The starting design was a 74-residue minibinder against sorbitol dehydrogenase from Ecdysozoa.

Target sequence: MSVDNLAAVLHGVNDLRLEQVKVPTPTKGQLLIRVHTVGICGSDVHYWTHGAIGNFVVKQPMIVGHETSGTVEQVGEGVENFKIGDRVALEPGLPCKGCHQCKIGRYNLCPSMKFFATPPVDGTLTRFVVHDADFCFKKVLFV

Starting binder: GDEELEEFIEFLILIAELLAAGGDPNAKVTIKERYDPDEDKLYIVVESDNGRKVTVEINVDPDEDYSATVHFDN

Modelled complex:
């Protein structure tokens, strides 16, 4: 049986569609997250209405949504501090971990930062996502 | 302004309707709205006769940037 992974996919200006996408497989250092909540802000709407924010242009279909909470569905290889069922919040930015800024602990200044729902990076308005365990944070309460 | 908030709400209603329908063109969708003035939040609850339910919690505080949270309720 295939697992339902409905995603809100932006195909272009005013062209938002609901599509089944593959449930991703967590690789080494990743978690598979069952999504419970997704944050939406003005940037997602601007991509929907205008197709771009500055130099970030929607050139291919992109899942929207960025501030995410959920539960751990699978634990990828080498991840030791999480278990299935753990409630987590996801940091939406993924730094490269290898540049000068990352090496001194200033990940927010990483020049190669990838951020959910910022072209060409998919967001999280779907049922399942994978994310680097180093940027998932355990929560006591969801609400 | 007001036009941007309207676009934000339209976007969120579209998302909620699509997610609740789940790609079923025959799904009947019921939309209910509730405004909480103490928290400045608008709740849009979308239920489908196929059993899916999505709640959108929208921050409408005039002093803050627009934001919302989509809850998968099923």
């Amino acid at each position: 049986m295939s697992v339902d992974n409905l995603a809100a996919v932006l195909h272009g200006v005013n062209d938002l569609r609901l599509e089944q996408v593959k449930v991703p497989t967590p690789t080494k250092g990743q978690l598979l997250i069952r999504v419970h909540t997704v944050g939406i802000c003005g940037s997602d709407v601007h991509y929907w209405t205008h197709g771009a924010i500055g130099n970030f242009v929607v050139k291919q279909p992109m899942i929207v949504g960025h501030e995410t909470s959920g539960t751990v569905e699978q634990v990828g290889e080498g991840v030791e501090n999480f278990k299935i069922g753990d409630r987590v919040a996801l940091e939406p930015g993924l730094p490269c971990k290898g540049c000068h800024q990352c090496k001194i602990g200033r990940y927010n200044l990483c020049p190669s930062m990838k951020f959910f729902a910022t072209p060409p990076v998919d967001g999280t308005l779907t049922r399942f996502v994978v994310h680097d365990a180093d940027f998932c944070f355990k929560k006591v309460l969801f609400v | 302004g007001d036009e941007e908030l309207e676009e934000f709400i339209e976007f969120l209603i579209l998302i909620a309707e699509l997610l609740a329908a789940g790609g079923d063109p025959n799904a009947k969708v019921t939309i209910k709205e509730r405004y909480d003035p103490d928290e400045d939040k608008l709740y849009i609850v979308v239920e489908s006769d196929n059993g899916r339910k999505v709640t959108v919690e929208i921050n409408v505080d005039p002093d803050e940037d627009y934001s919302a949270t989509v809850h998968f309720d099923n």

Every structure here was computed, and each effect came from comparing predicted interfaces, not from measurement.

The binder sat on the target mainly through helix 1 and strand 4. From the helix, F8, F11, L12, L14, I15, L18 and L19 covered a largely hydrophobic patch that included target L16, L18, I40, V45, W48 and L125. The strand paired with a target strand, with backbone hydrogen bonds from binder A68, V70 and F72 to target I40, V38 and H36, respectively. On strand 3, binder R52 formed a salt bridge with target D4. This design was the first reference, the running best on which each variant was built and against which it was judged.

## Variant 1: positions 15 and 68

The swaps were I15→Q and A68→V. In the helix, I15 had rested on target L16 and L125, while A68 had bonded to the backbone of target I40.

Predicted affinity was essentially unchanged, and the reference stayed. Q15 touched target L18 instead, and V68 kept the backbone bond. Along the helix, contacts were gained with target W48 and T49 and lost with target I40, C41 and D44, perhaps an even trade.

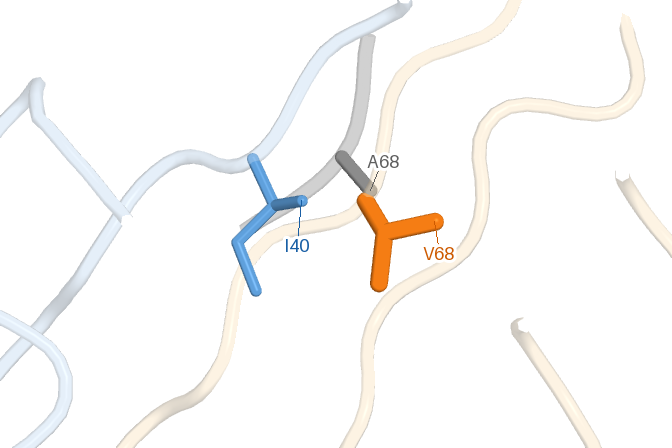
A68→V beside target I40, with the old side chain in gray, the new one in orange and the target in blue. These views use one predicted model apiece and draw its polar contacts as dashes; the text follows the consensus of the predictions, so the two can differ.

## Variant 2: positions 52, 69 and 72

This variant combined R52→Y, T69→F and F72→Y. R52 had paired with target D4, close to the like charge of target R127. T69 had touched target T37, and F72 had nestled among target V35, L125, T126 and R127.

The swaps left predicted affinity about level and were dropped. Y52 lay against target R127, F69 also reached target G39, and Y72 gave up target T126 and R127 for packing with target H36. Relief from charge repulsion may have offset the lost salt bridge.

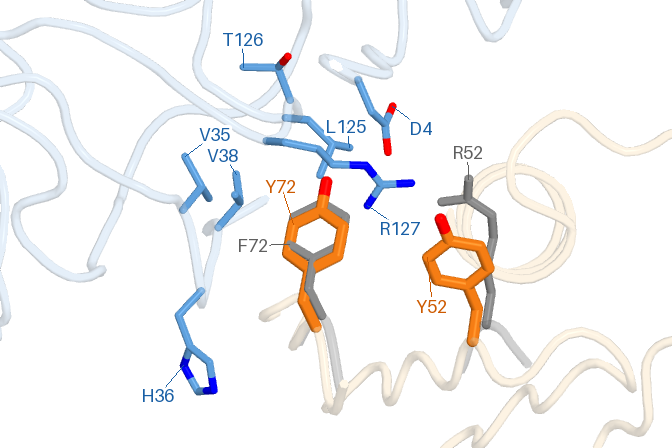
F72→Y and R52→Y among target D4, V35, H36, L125, T126 and R127.

## Variant 3: positions 14 and 70

L14→E came with V70→L. L14 had leaned on target L16 and W48, and V70 had touched target L125 while bonding to the backbone of target V38.

No clear change in predicted affinity followed, so the reference held. E14 only grazed target W48. L70 kept the backbone bond, with its side chain now against target I40. Either the packing of L14 mattered little or the larger strand residue made up for it.

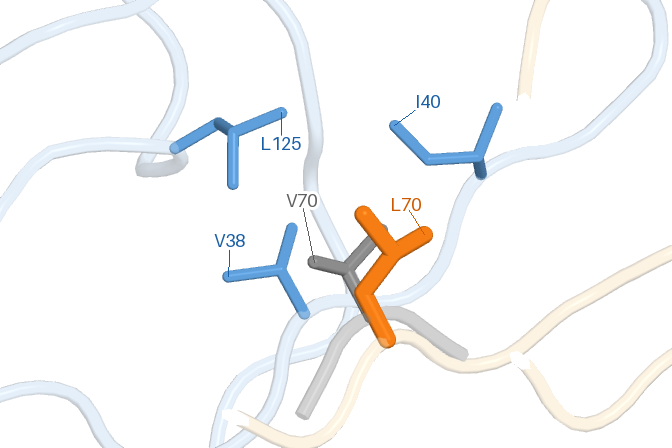
V70→L with target V38, I40 and L125.

## Variant 4: positions 14 and 70 again

Here V70→L was paired with L14→Q, putting a neutral amide where leucine had met target L16 and W48. V70 had sat against target L125.

Predicted affinity again matched the reference closely, and neither swap was kept. Q14 brushed its target neighbours, while L70 reached both target I40 and L125. The similar results with glutamate and glutamine suggested that charge counted for little at position 14.

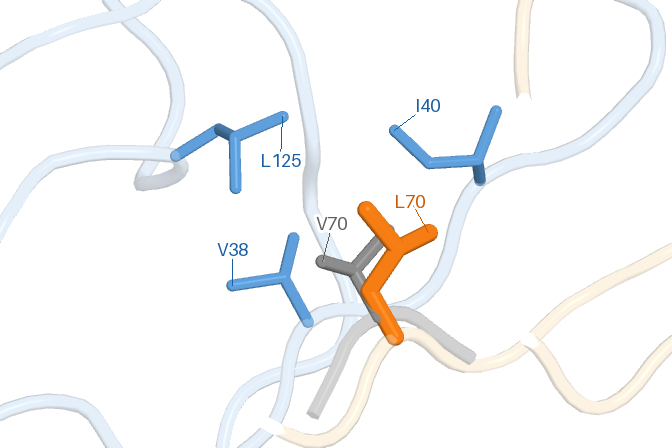
V70→L in this variant, beside target V38, I40 and L125.

## Variant 5: positions 67, 68 and 72

Strand 4 received S67→F, A68→R and F72→Q. S67 had skimmed target I40 and C41, A68 had paired with target I40, and the F72 ring had lain among target V35, L125, T126 and R127.

Predicted affinity was lower, and the variant was set aside. The binder could not be placed with confidence, so no new contacts could be read. Crowding at the start of the strand and loss of aromatic packing at its end were both plausible causes.

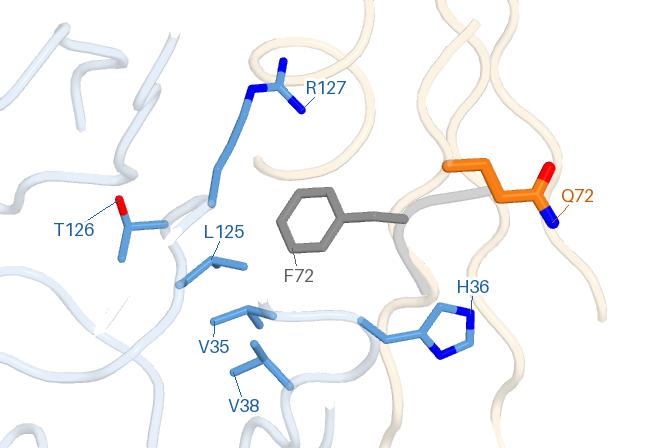
F72→Q near target V35, H36, L125, T126 and R127.

## Variant 6: positions 67 and 68

S67→G removed a side chain that had lightly touched target I40 and C41. A68→L enlarged the residue bonded to the backbone of target I40.

The pair gave much lower predicted affinity and was discarded. No reliable pose emerged. Glycine may have loosened the strand, or leucine may have been too large where the backbones met; the variant could not separate these effects.

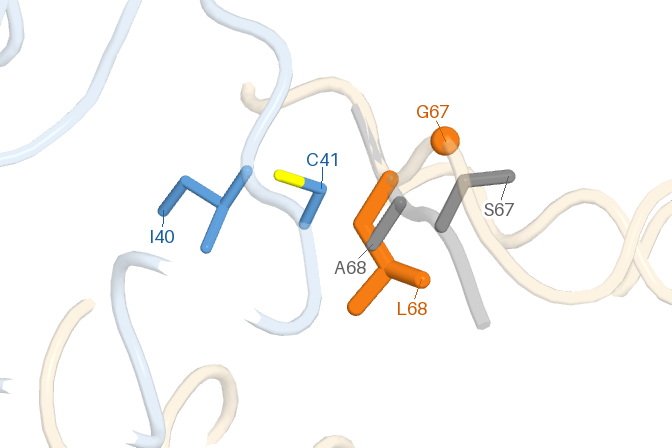
A68→L and S67→G next to target I40 and C41.

## Variant 7: position 68

A68→N was the only swap, replacing the methyl group opposite target I40 with a polar amide.

On its own it lowered predicted affinity, and alanine stayed. The pose was again uncertain. Although the alanine's hydrogen bonding used only backbone atoms, its side chain evidently mattered. Since valine had been tolerated in variant 1, the site probably preferred a compact, nonpolar residue.

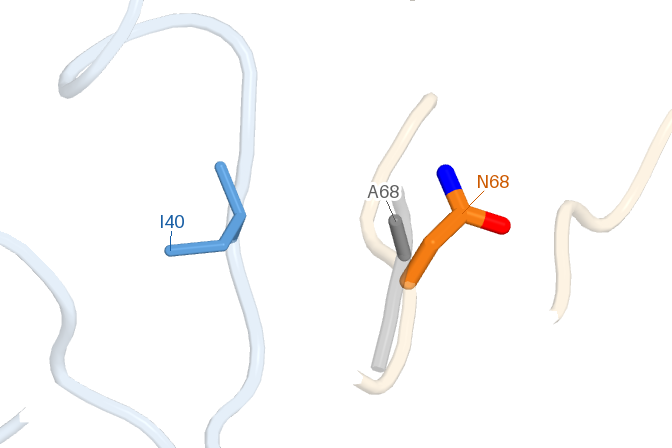
A68→N opposite target I40.

## Variant 8: positions 18 and 67

The swaps were L18→M in the helix and S67→H in strand 4. Binder L18 had touched the target's own L18, and S67 had made only glancing contact with target I40 and C41.

Predicted affinity came out higher, making this the new reference. M18 stretched across target L16, R17 and L18, and H67 lay against target E67 and hydrogen-bonded to it. Flexible methionine can follow a surface, and histidine can reach a carboxylate beyond the range of serine. Either or both could have supplied the gain.

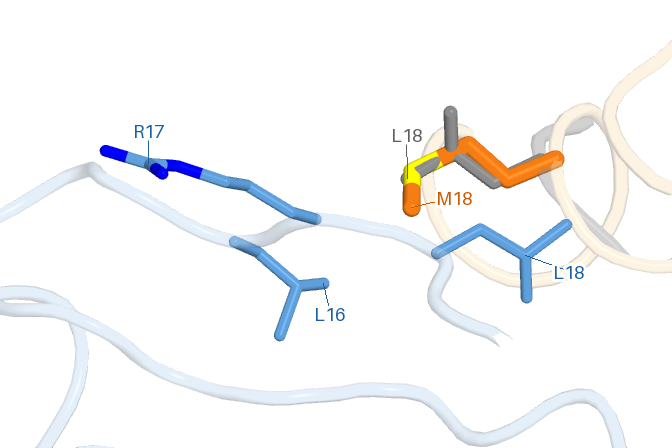
Binder L18→M against target L16, R17 and L18.

## Variant 9: position 11

F11→R put a charge in the middle of the helix face, where the ring had contacted target L16, I40, D44, V45 and W48.

The result was higher predicted affinity, and R11 was carried forward. It hydrogen-bonded to target N14 and ran along target V45, W48 and T49. Nearby, binder F8 gained target G42, and binder I15 exchanged target L125 for W48. Arginine probably suited this spot because its long stem preserved some packing while its tip found a polar partner.

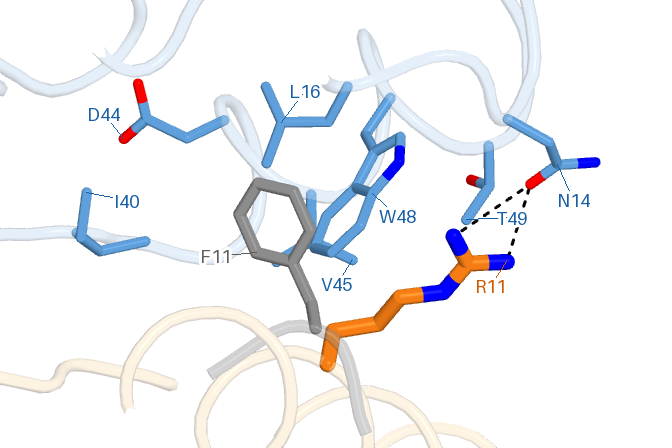
F11→R among target N14, L16, I40, D44, V45, W48 and T49.

## Variant 10: position 11 again

R11→E reversed the charge of the residue that had bonded to target N14 and lain along target V45, W48 and T49.

Predicted affinity fell steeply, so arginine remained. E11 held on to target W48 alone, and binder F8 and L14 lost target G42 and W48, respectively. Glutamate was probably too short to replace the arginine contacts, and its charge may have been unwelcome near target D44.

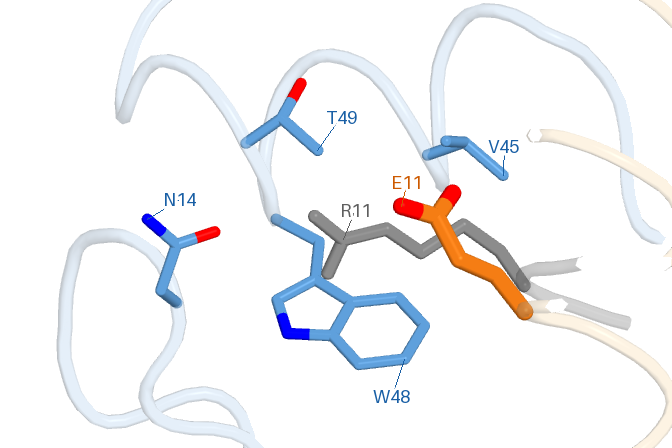
R11→E with target N14, V45, W48 and T49.

## Variant 11: positions 7 and 68

E7→N altered a helix residue that had just reached target T49. A68→W placed a large ring system at the strand pairing with target I40.

This variant was far lower in predicted affinity and was not kept. Without a trustworthy pose, contacts offered no explanation. Tryptophan obstructing the pairing seemed the likelier cause, given the earlier results at position 68, though E7→N was not tested alone.

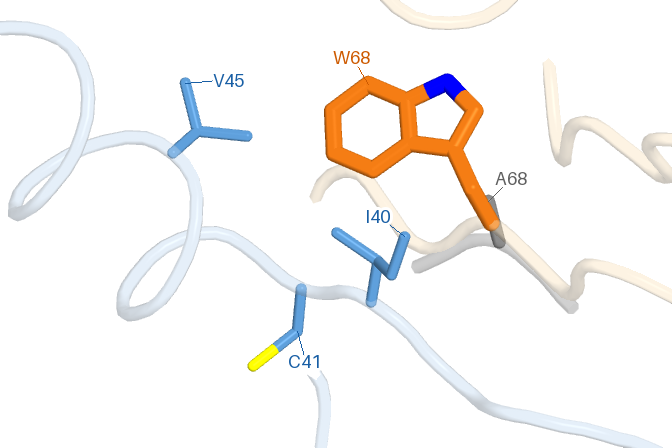
A68→W near target I40, C41 and V45.

## Variant 12: position 69

T69→V exchanged a hydroxyl for a methyl on the strand residue resting against target T37.

Predicted affinity hardly moved, and the reference kept threonine. V69 made the same contact. The two side chains share a branched shape that suits strands, so the hydroxyl appeared to add little.

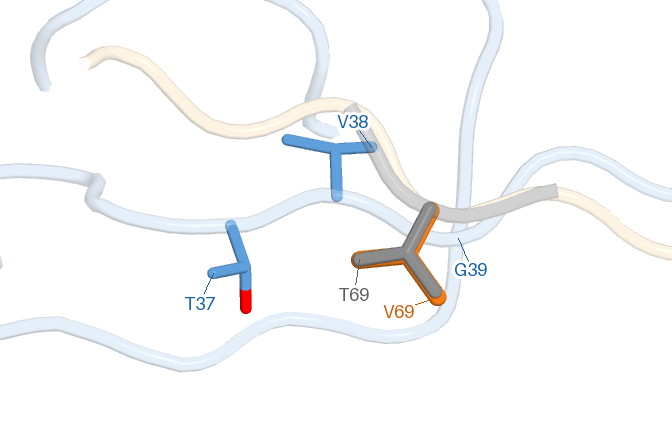
T69→V alongside target T37, V38 and G39.

## Variant 13: positions 15 and 66

I15→L was combined with Y66→F. In the reference, I15 touched target L16 and W48, while Y66, in the loop before strand 4, grazed target I40, C41 and G42.

Together they raised predicted affinity, and both entered the reference. L15 settled against target I40, W48 and L125, and F66 formed a backbone hydrogen bond with target G42. Binder M18 also gained target W48, although binder F8 lost target I40. Extended strand pairing, a better fit for leucine's branching, or both may have been responsible.

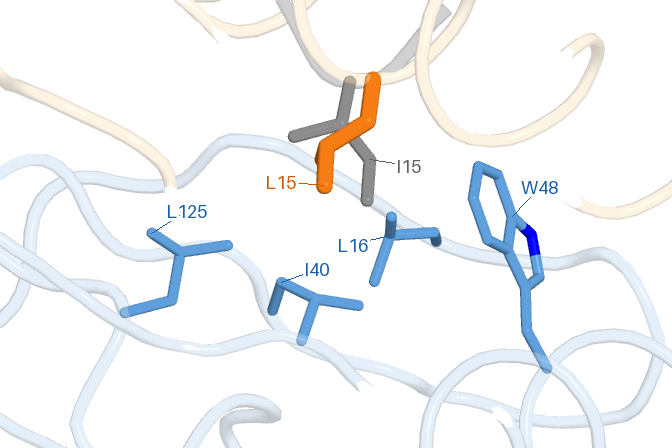
I15→L among target L16, I40, W48 and L125.

## Variant 14: positions 18 and 69

The swaps were M18→E and T69→S. M18 had spanned target L16, L18 and W48, and T69 had rested on target T37.

Lower predicted affinity left the reference in place. E18 retained only target L18, S69 scarcely met the target strand, and binder L15 lost target I40. Both swaps thinned the packing, and a carboxylate on a hydrophobic patch probably carried an added cost for shedding water.

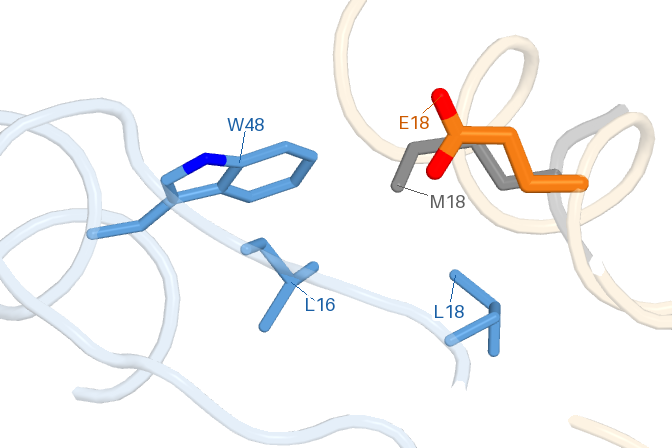
M18→E beside target L16, L18 and W48.

## Variant 15: positions 8 and 15

F8→L and L15→F in effect moved an aromatic ring two turns along the helix. F8 had covered target C41, G42 and V45, and L15 had contacted target I40, W48 and L125.

Predicted affinity dropped, and the swaps were abandoned. The binder shifted, with L8 on target V45 and W48 and F15 on target L6, A7, L18 and L125. Binder R11 lost its bond to target N14 and its packing with target V45 and T49. Redistributing the bulk seemed to have pulled the helix from its seat.

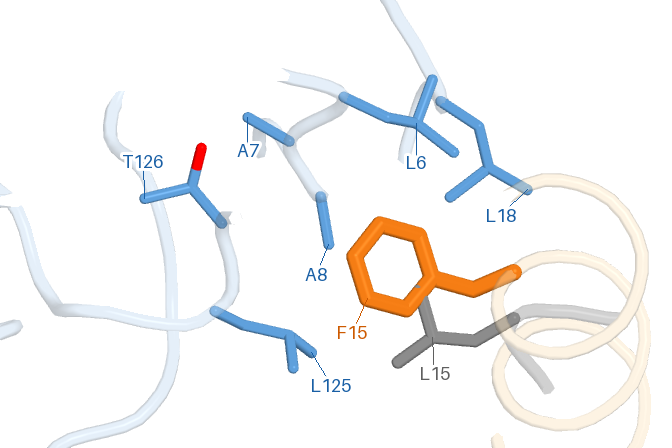
L15→F with target L6, A7, L18 and L125, the old binder laid onto the new pose.

## Variant 16: positions 8 and 68

F8→I replaced the ring lying over target C41, G42 and V45, and A68→V revisited the residue paired with target I40.

Predicted affinity was much lower, and the reference stood. I8 reached only target V45, and binder R11, L14 and L15 all lost packing. V68 kept its backbone bond and also pressed against target I40. Because valine had been tolerated in variant 1, losing the ring was the likelier cause, although that earlier background was different.

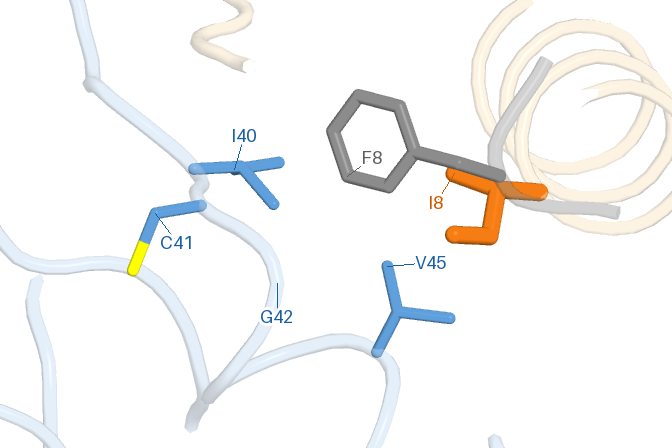
F8→I over target I40, C41, G42 and V45.

## Variant 17: positions 12, 46 and 63

This variant carried L12→M, V46→A and D63→N. L12 had touched target I40. Neither V46, in strand 2, nor D63, in a loop, had made lasting contact with the target.

Predicted affinity rose, and the variant became the reference. M12 still touched target I40, and A46 and N63 remained without steady partners, so the contacts did not explain the gain or single out a swap.

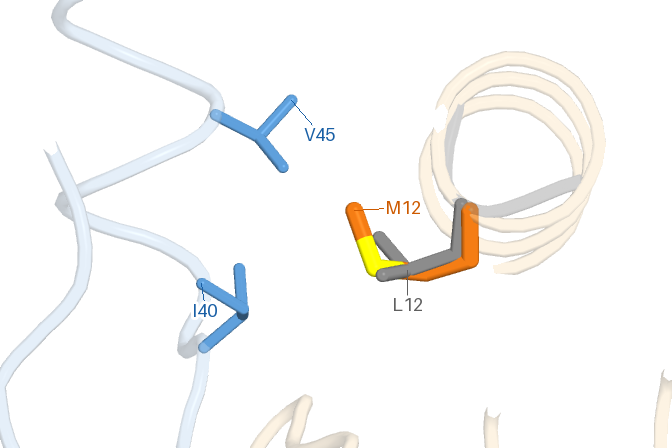
L12→M near target I40 and V45.

## Variant 18: positions 11 and 52

R11→L and R52→Q each removed a positive charge. R11 had bonded to target N14 and lined target V45, W48 and T49. R52 had paired with target D4 and touched target L6.

The variant had lower predicted affinity, so both arginines stayed. L11 touched only target W48, and Q52 traded the salt bridge for a hydrogen bond to target R127. Variant 2 had lost that bridge without evident cost, which pointed tentatively to leucine's shorter reach and lack of a polar tip.

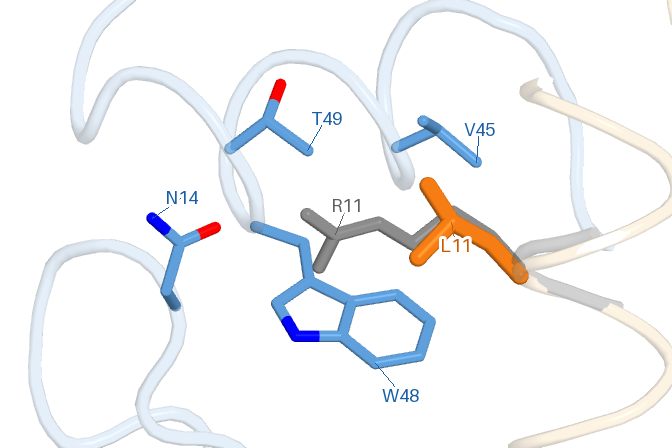
R11→L with target N14, V45, W48 and T49.

## Variant 19: positions 7 and 14

E7→A and L14→I both lay in the helix, where E7 had skimmed target T49 and L14 had leaned on target W48.

There was no appreciable difference in predicted affinity, and neither swap was adopted. A7 had no persistent target contact, and I14 still met target W48. Both positions appeared peripheral enough to accept these changes.

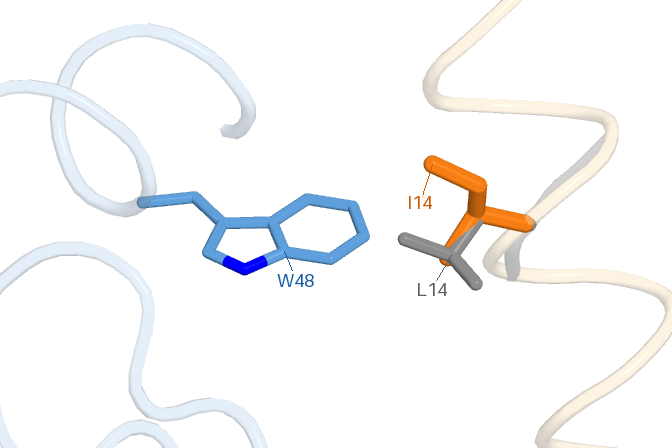
L14→I against target W48.

## The final design

The best design was variant 17: GDEELEEFIERMILLAEMLAAGGDPNAKVTIKERYDPDEDKLYIVAESDNGRKVTVEINVDPNEDFHATVHFDN

It carried F11→R, L12→M, I15→L, L18→M, V46→A, D63→N, Y66→F and S67→H. Its predicted affinity was far higher than that of the starting design, and its interface was modelled with confidence.

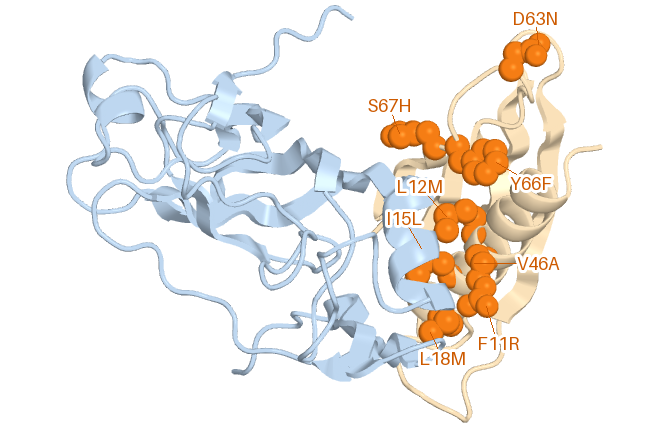
The final complex, with the target in pale blue, the binder in pale orange and side chains that differ from the start as orange spheres.

## What this target wants

The predictions favored a helix covering the hydrophobic patch around target L16, I40, V45, W48 and L125. Its preferred face had an aromatic ring at binder position 8, leucine at 15, and methionine at 12 and 18, though these preferences all came from combined swaps. The clearest evidence was for arginine at 11, long enough to pack along the target helix and bond to target N14.

They also favored a binder strand paired with the target backbone from H36 to G42, through binder F66, A68, V70 and F72. That strand did best with a small, nonpolar residue at 68, histidine at 67 facing target E67, and an aromatic ring retained at 72. Binder positions 7, 14, 69 and 70 allowed some variety.

The predictions argued against long, bulky or polar side chains at binder position 68, glutamate at 11 and, less certainly, leucine at 11, glutamate at 18, a ring at 15 or the loss of the ring at 8.